The target is a bacterial DUF4440 domain-containing protein.

Target sequence: MRATIATVFTCVIAAFSATTASSQQLSPDQQEVWEFIESCQGRWGSEEWFDCFHEDFAGWLYTDLVPRTKDGERKFSRALFETTETRVQDLRPIAIRVHGDTAVAHYYLQTVVRGQDGQDIEERVRFTDVLIKENGLWRWIADHGGPVIVK

Starting binder: MSFRDVFKDSLSDEEIDELEKKFKEQVKKNGIDKETADRALSILLEGLKQIPGLTLKQVKAAIAMLVAFAKYGADPQEGIATFQRKRRLSRAQ

The predicted pose of the binder on its target:
Amino acid sequence: MRATIATVFTCVIAAFSATTASSQQLSPDQQEVWEFIESCQGRWGSEEWFDCFHEDFAGWLYTDLVPRTKDGERKFSRALFETTETRVQDLRPIAIRVHGDTAVAHYYLQTVVRGQDGQDIEERVRFTDVLIKENGLWRWIADHGGPVIVK
Amino acid sequence: MSFRDVFKDSLSDEEIDELEKKFKEQVKKNGIDKETADRALSILLEGLKQIPGLTLKQVKAAIAMLVAFAKYGADPQEGIATFQRKRRLSRAQ
């Protein structure tokens, strides 16, 4: 009498993750915040830029006379959209802190800006953004930033 | 204060006339009322006199920026500050 042995065939599929090289190590929450910031920086020059801002936004760049609300951001950015061309050359996270539905992100932004005089001006700025998450969506609630001054 | 008051020692009469014409054309093209245009011009010229060595092209770019700020209801003081910031960064190189 031959006993039939049922062999259970377990297939292990090794998933290779082909990721581009990155020197940044971010937690999942930090990565989510950073991806939001990257997505928003790609919207500069269009009305979709303003979707990144919370309705209660108040930001303050170092050369601004007063803090700018979301409505102030619309006015300011529309004027720049019409009179300048901007290309992002580098966008680099420095420090990201996530505390529940609140985040603070410190990063560098390097751009080339062409005004109507045809001159290309390289700008290197540092930003601190404050973000809140509501209904699963991050938005900017505040910022501060200015040029990197090298002596 | 006028473009001539600011630029008589650095730009030609023809260049100054061109700036005056450009400002008027931009104001008309964008439907900017007289009071808003007069305020924007005052802020523009007060800011530009603080920057030595401006070329005709640079002054034209400043006109376009300040007119755009007026067009969209942005504060022209922020417009001139933005123009001055970009000029300072360019000179630092």

All complexes here are modeled, so structures and binding outcomes are predictions rather than measurements.

## Round 1

Does Y72H/E78S damage the binder's interface with the target?

Prediction: No, it likely benefits binding, and this design becomes the template. On binder helix 4, H72 keeps tyrosine's hydrogen bond to target E82. On helix 5, E78 hardly reached the target, whereas S78 hydrogen-bonds to target D64 and the T63 backbone and rests against F76. Serine plausibly suits an acidic neighbor better than glutamate does, though neither change is tested alone.

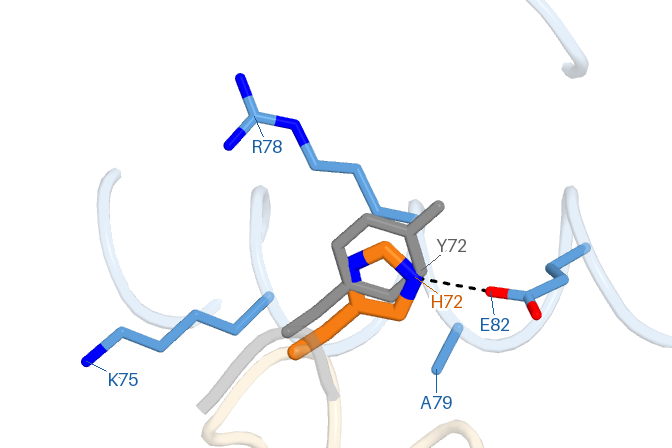
Y72H near target K75, R78, A79 and E82, with the old side chain gray, the new orange and the target blue. Dashes in these pictures mark polar contacts in a single prediction; the discussion ignores those that don't recur across predictions.

## Round 2

Does A64V/T82K reduce the binder's predicted affinity?

Prediction: Yes, sharply, so the template stays. Binder A64 only grazed target T83 and Q116, and binder T82 grazed T63, F76 and L80. Both replacements are larger, but with no reliable complex the cause is unclear.

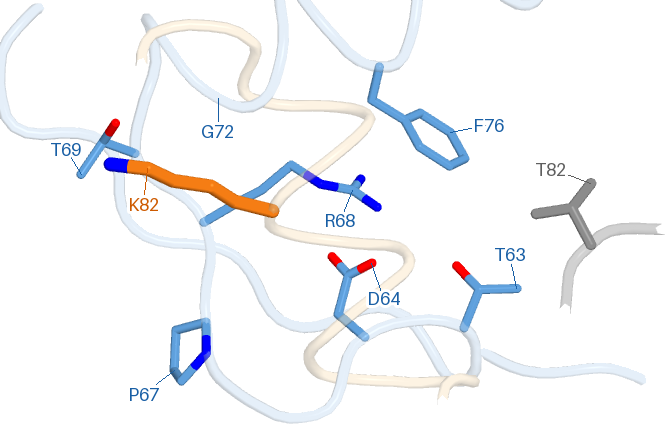
T82K overlaid on the earlier pose, near target T63, D64 and F76.

## Round 3

Does A81M/S90E/A92I make the binder stick better?

Prediction: No, modeled binding stays roughly where it was, and the template is unchanged. Binder M81 meets target T63 as alanine did, E90 gives up serine's packing on target I121, and position 92 still lacks a steady partner.

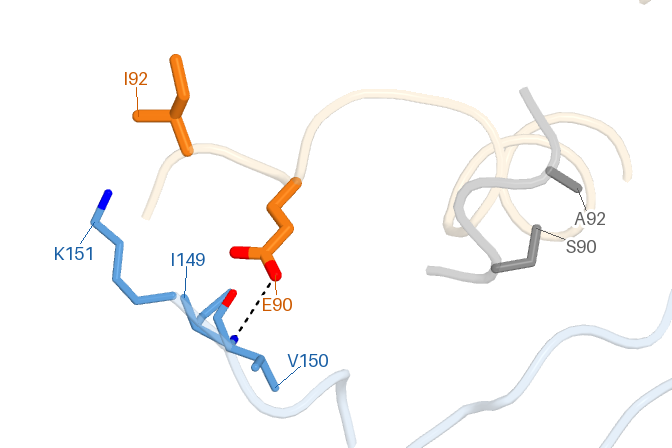
S90E and A92I near target I149, V150 and K151, with the old binder overlaid on the new pose.

## Round 4

Does M65Q/A68W harm the interface?

Prediction: Yes, binding likely suffers badly, and the changes are dropped. No dependable pose emerges. Binder A68 sat against target A79, where tryptophan may not fit, while glutamine adds polarity where M65 brushed target L80, T83 and T84.

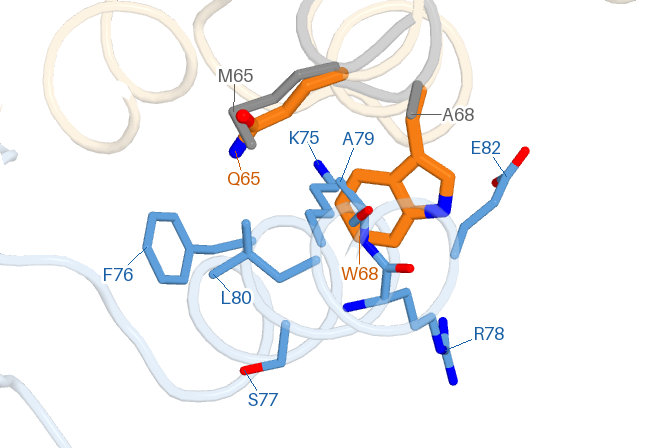
M65Q/A68W overlaid on the earlier pose, near target F76, A79 and L80.

## Round 5

Does A64S/A74L lower the expected affinity?

Prediction: Yes, greatly, and the template stands. Binder S64 gains a hydrogen bond to target Q116, and L74, in the binder's loop, extends alanine's contact with target K75 to F76. However, binder S78 loses target D64 and F76, and binder K57 loses its packing on D117. The added bulk may displace these contacts.

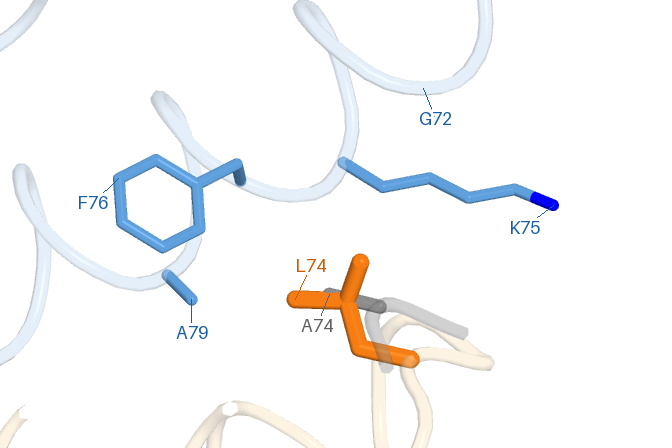
A74L beside target K75, F76 and A79.

## Round 6

Does A64V/K86L/S90A help the binder hold the target?

Prediction: Yes, it improves modeled binding and becomes the template. Binder V64 packs against target Q116, which alanine only skimmed. L86 keeps lysine's contacts with target V113 and I121, A90 stays on I121, and binder L89 joins them there. Nonpolar side chains probably suit this hydrophobic strand surface. A64V also appeared in round 2, so its companions or background evidently matter.

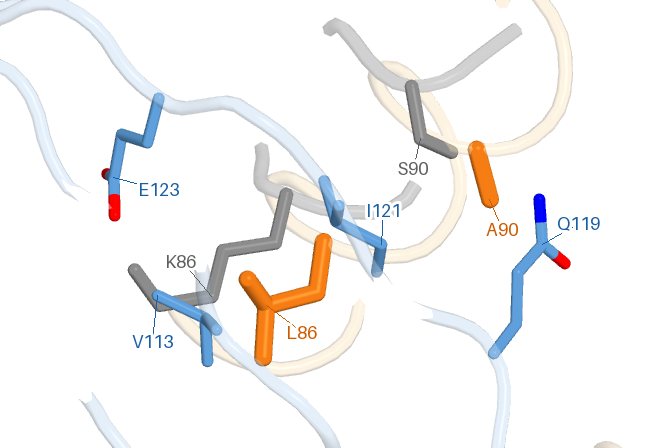
K86L and S90A near target V113, Q119, I121 and E123.

## Round 7

Is K71R/S78A/A81G detrimental to the interface?

Prediction: Yes, binding likely suffers, so the template is kept. Binder R71 preserves the salt bridge to target E82 but not lysine's packing. A78 has no hydroxyl to bond with target D64, and G81 loses target T63. Glycine may also destabilize helix 5.

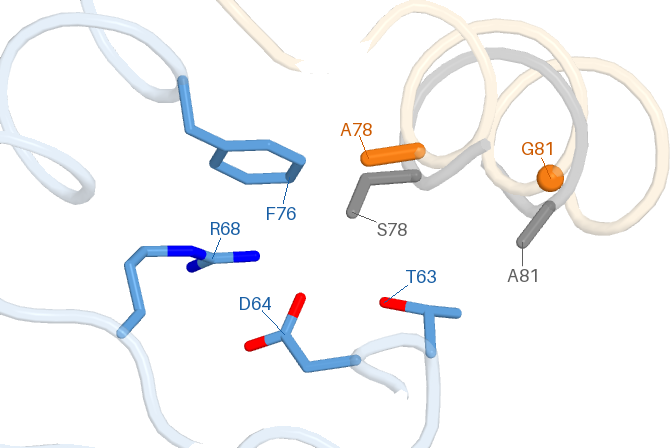
S78A and A81G near target T63, D64 and F76.

## Round 8

Does H72D/L86M weaken predicted binding?

Prediction: Yes, severely, and neither change is kept. The binder shifts: position 72 loses target R78, A79 and E82, and position 86 loses target V113 and I121. Repulsion between aspartate and target E82 is a plausible cause, though methionine may contribute.

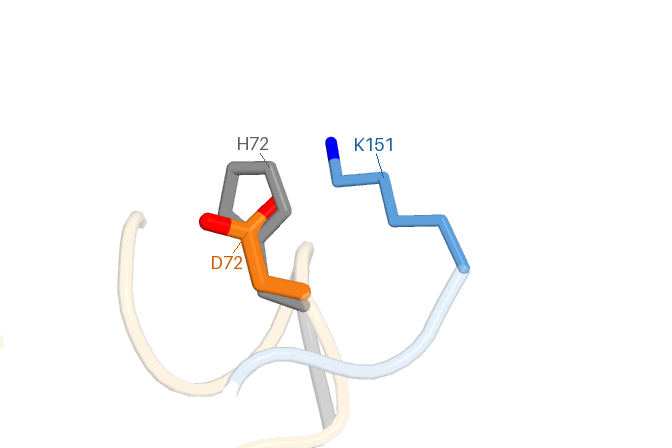
H72D and target K151, with the old binder overlaid on the new pose.

## Round 9

Does H72Y/G73K/L89M tighten the binder's grip?

Prediction: No, expected binding is far worse, and the template stays. No credible pose forms. Tyrosine reached target E82 in the starting binder, so suspicion falls more on lysine replacing the binder's loop glycine near positive target K75, or on methionine replacing L89 against target I121 and E123.

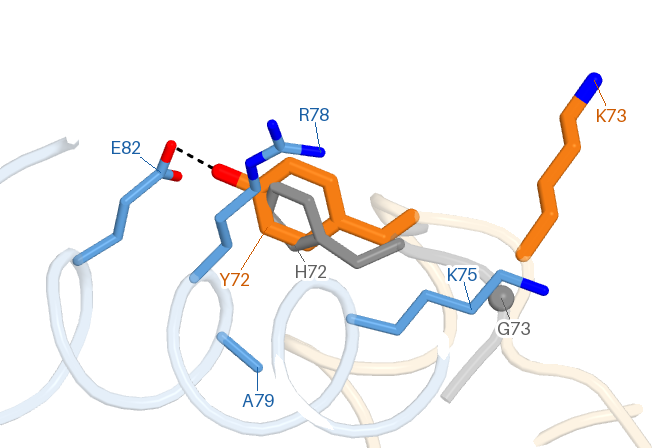
H72Y and G73K near target K75, R78, A79 and E82.

## Round 10

Does A74R/L89M damage the interface?

Prediction: Yes, binding likely suffers heavily, and both changes are discarded. The model finds no convincing complex. Arginine puts bulk and like charge where binder A74 touched target K75. L89M features in another large loss, again in company, so blame is uncertain.

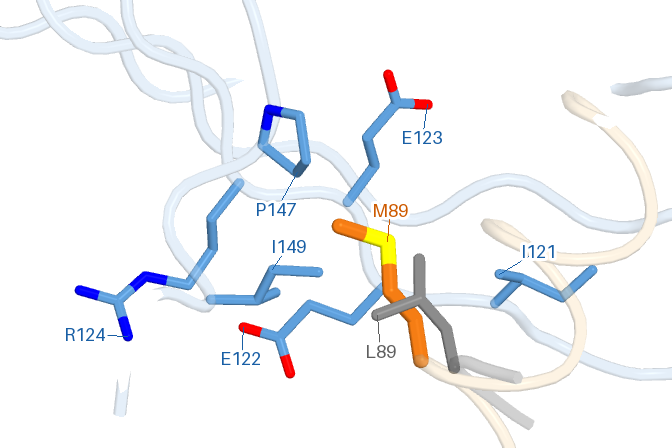
L89M near target I121, E123 and P147.

## Round 11

Does A81I/T82K reduce the modeled affinity?

Prediction: No, it raises it, giving a new template. Binder I81 reaches target Y62 as well as T63. K82 packs on target T63 and forms a salt bridge with E123, which binder R85 gives up. Binder S78 also engages T63. The fuller packing may explain the gain, and round 2's loss cannot mean that lysine is always unsuitable here.

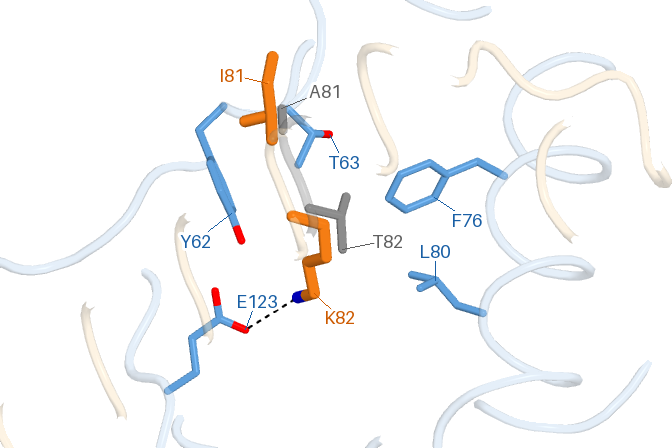
T82K and A81I near target Y62, T63 and E123.

## Round 12

Does Q58D/Q93R make the binder stick better?

Prediction: No, it makes modeled binding worse, and the template remains. At the binder's tail, R93 loses glutamine's packing and backbone hydrogen bond with target E122. D58 brings negative charge near target D117, perhaps explaining why binder A61 and R87 lose their hold on that residue.

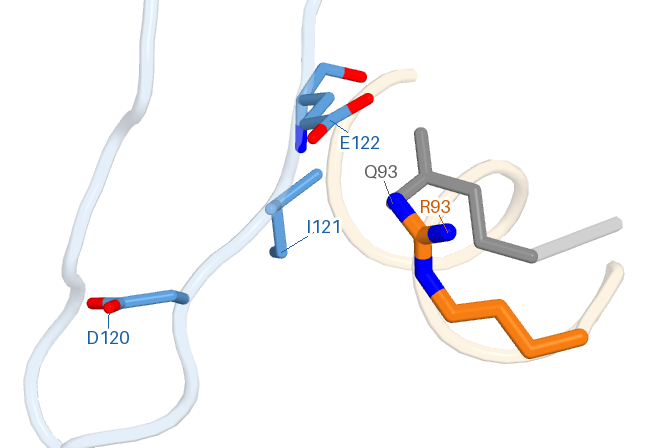
Q93R near target D120, I121 and E122.

## Round 13

Does Q58T/A74G/R85K hurt the interface?

Prediction: Yes, binding likely drops steeply, so the changes are set aside. Binder T58 gains a hydrogen bond to target D117, but G74 scarcely meets target K75. K85 keeps target Y62 while losing arginine's contacts with P147 and the V148 backbone. Binder L89 and Q93 also lose contacts, suggesting that the end of helix 5 loosens.

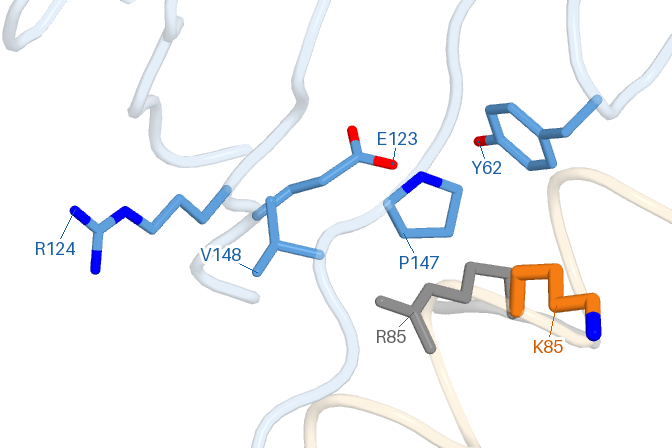
R85K near target Y62, P147 and V148.

## Round 14

Does Q58H/F69I/A74V lower the predicted affinity?

Prediction: Yes, by a wide margin, and the template holds. Binder H58 remains peripheral. I69 keeps target F76 and A79 but loses L80, which phenylalanine reached, while V74 adds contact with F76. As in round 5, that extra contact accompanies a loss, although the missing aromatic ring could matter too.

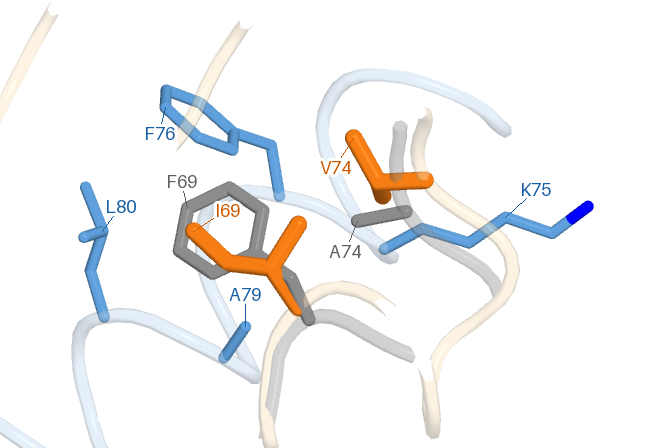
F69I and A74V near target K75, F76, A79 and L80.

## Round 15

Does K57N/K82S/L86R improve the binder's hold?

Prediction: No, expected binding worsens, and the template is retained. Binder N57 loses lysine's hydrogen bond to the target D117 backbone, and S82 cannot form the salt bridge to target E123. R86 bonds to the target V113 backbone but no longer packs against that residue, apparently too little compensation.

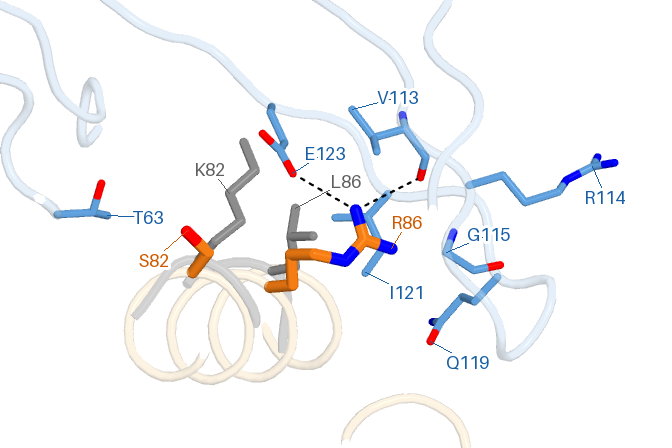
L86R and K82S near target T63, V113, I121 and E123.

## Round 16

Does Q58R/K71N impair the interface?

Prediction: Yes, binding likely suffers greatly, and the template stays. No trustworthy pose results. Binder Q58 only brushed target D117 and Q119, whereas K71 formed a salt bridge with target E82. Losing that charge pair to a short, neutral asparagine seems the likelier cause.

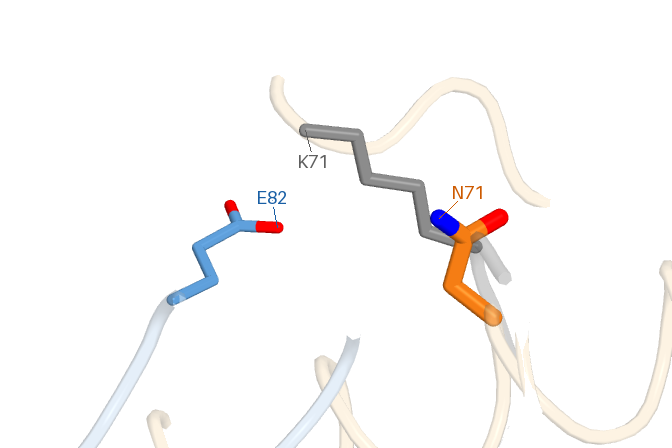
K71N overlaid on the earlier pose, beside target E82.

## Round 17

Does L86R/A92R reduce the computed affinity?

Prediction: Yes, drastically, and the changes are rejected. The complex cannot be modeled with confidence. Binder A92 had no steady partner, but L86 covered target V113 and I121. As in round 15, a charge may suit that patch less well than leucine, though this does not explain why the loss is larger here.

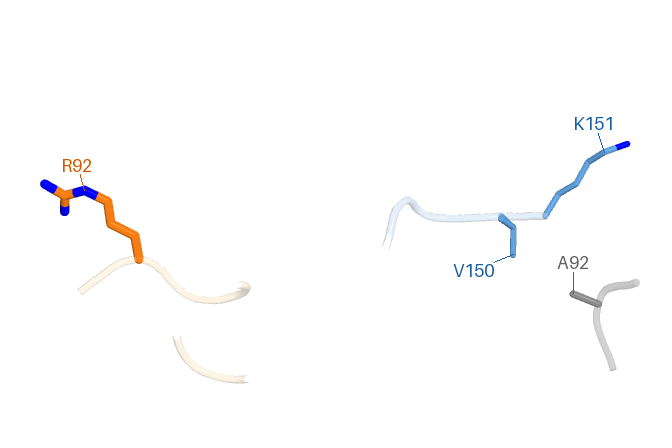
A92R overlaid on the earlier pose, near target V150 and K151.

## What the target wants

The best design is the round 11 template, carrying A64V/Y72H/E78S/A81I/T82K/K86L/S90A. Its interface is modeled confidently, and it is predicted to bind far better than the starting binder.

Final binder: MSFRDVFKDSLSDEEIDELEKKFKEQVKKNGIDKETADRALSILLEGLKQIPGLTLKQVKAAIVMLVAFAKHGADPQSGIIKFQRLRRLARAQ

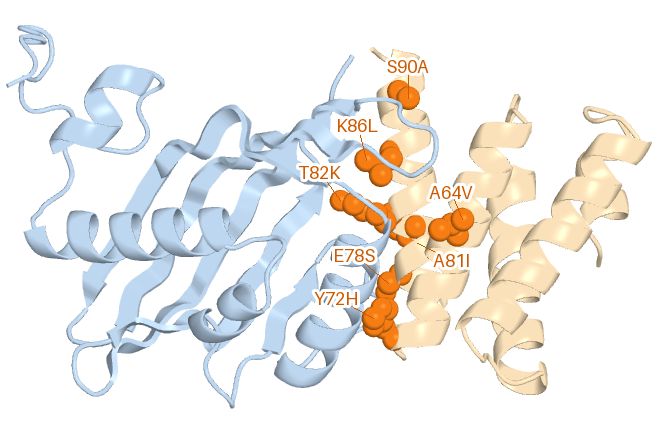
The final complex, with the target pale blue, the binder pale orange and side chains that differ from the start as orange spheres.

Because changes always come in groups, preferences at single positions are inferences. Against the target's helix, the predictions favor aromatic binder F69 on F76, A79 and L80, with positive K71 and hydrogen-bonding H72 facing target E82. Around target Y62, T63 and D64, they favor a small hydroxyl at binder 78 and a branched hydrophobe at 81.

Along the target's strands, they favor nonpolar binder L86, L89 and A90 over the V113 and I121 patch, with binder K82 pairing with E123. Binder R85 reaches target P147 and V148, Q93 bonds to the E122 backbone, and K57, A61, V64 and R87 hold the loop around target Q116 and D117.

The predictions argue against acidic binder residues near target D64, E82 or D117, against bulk at binder 68, and against replacing L86 or L89. Every replacement tried for binder A74, larger or smaller, accompanies a large predicted loss. A new contact counts for little if established ones are lost with it.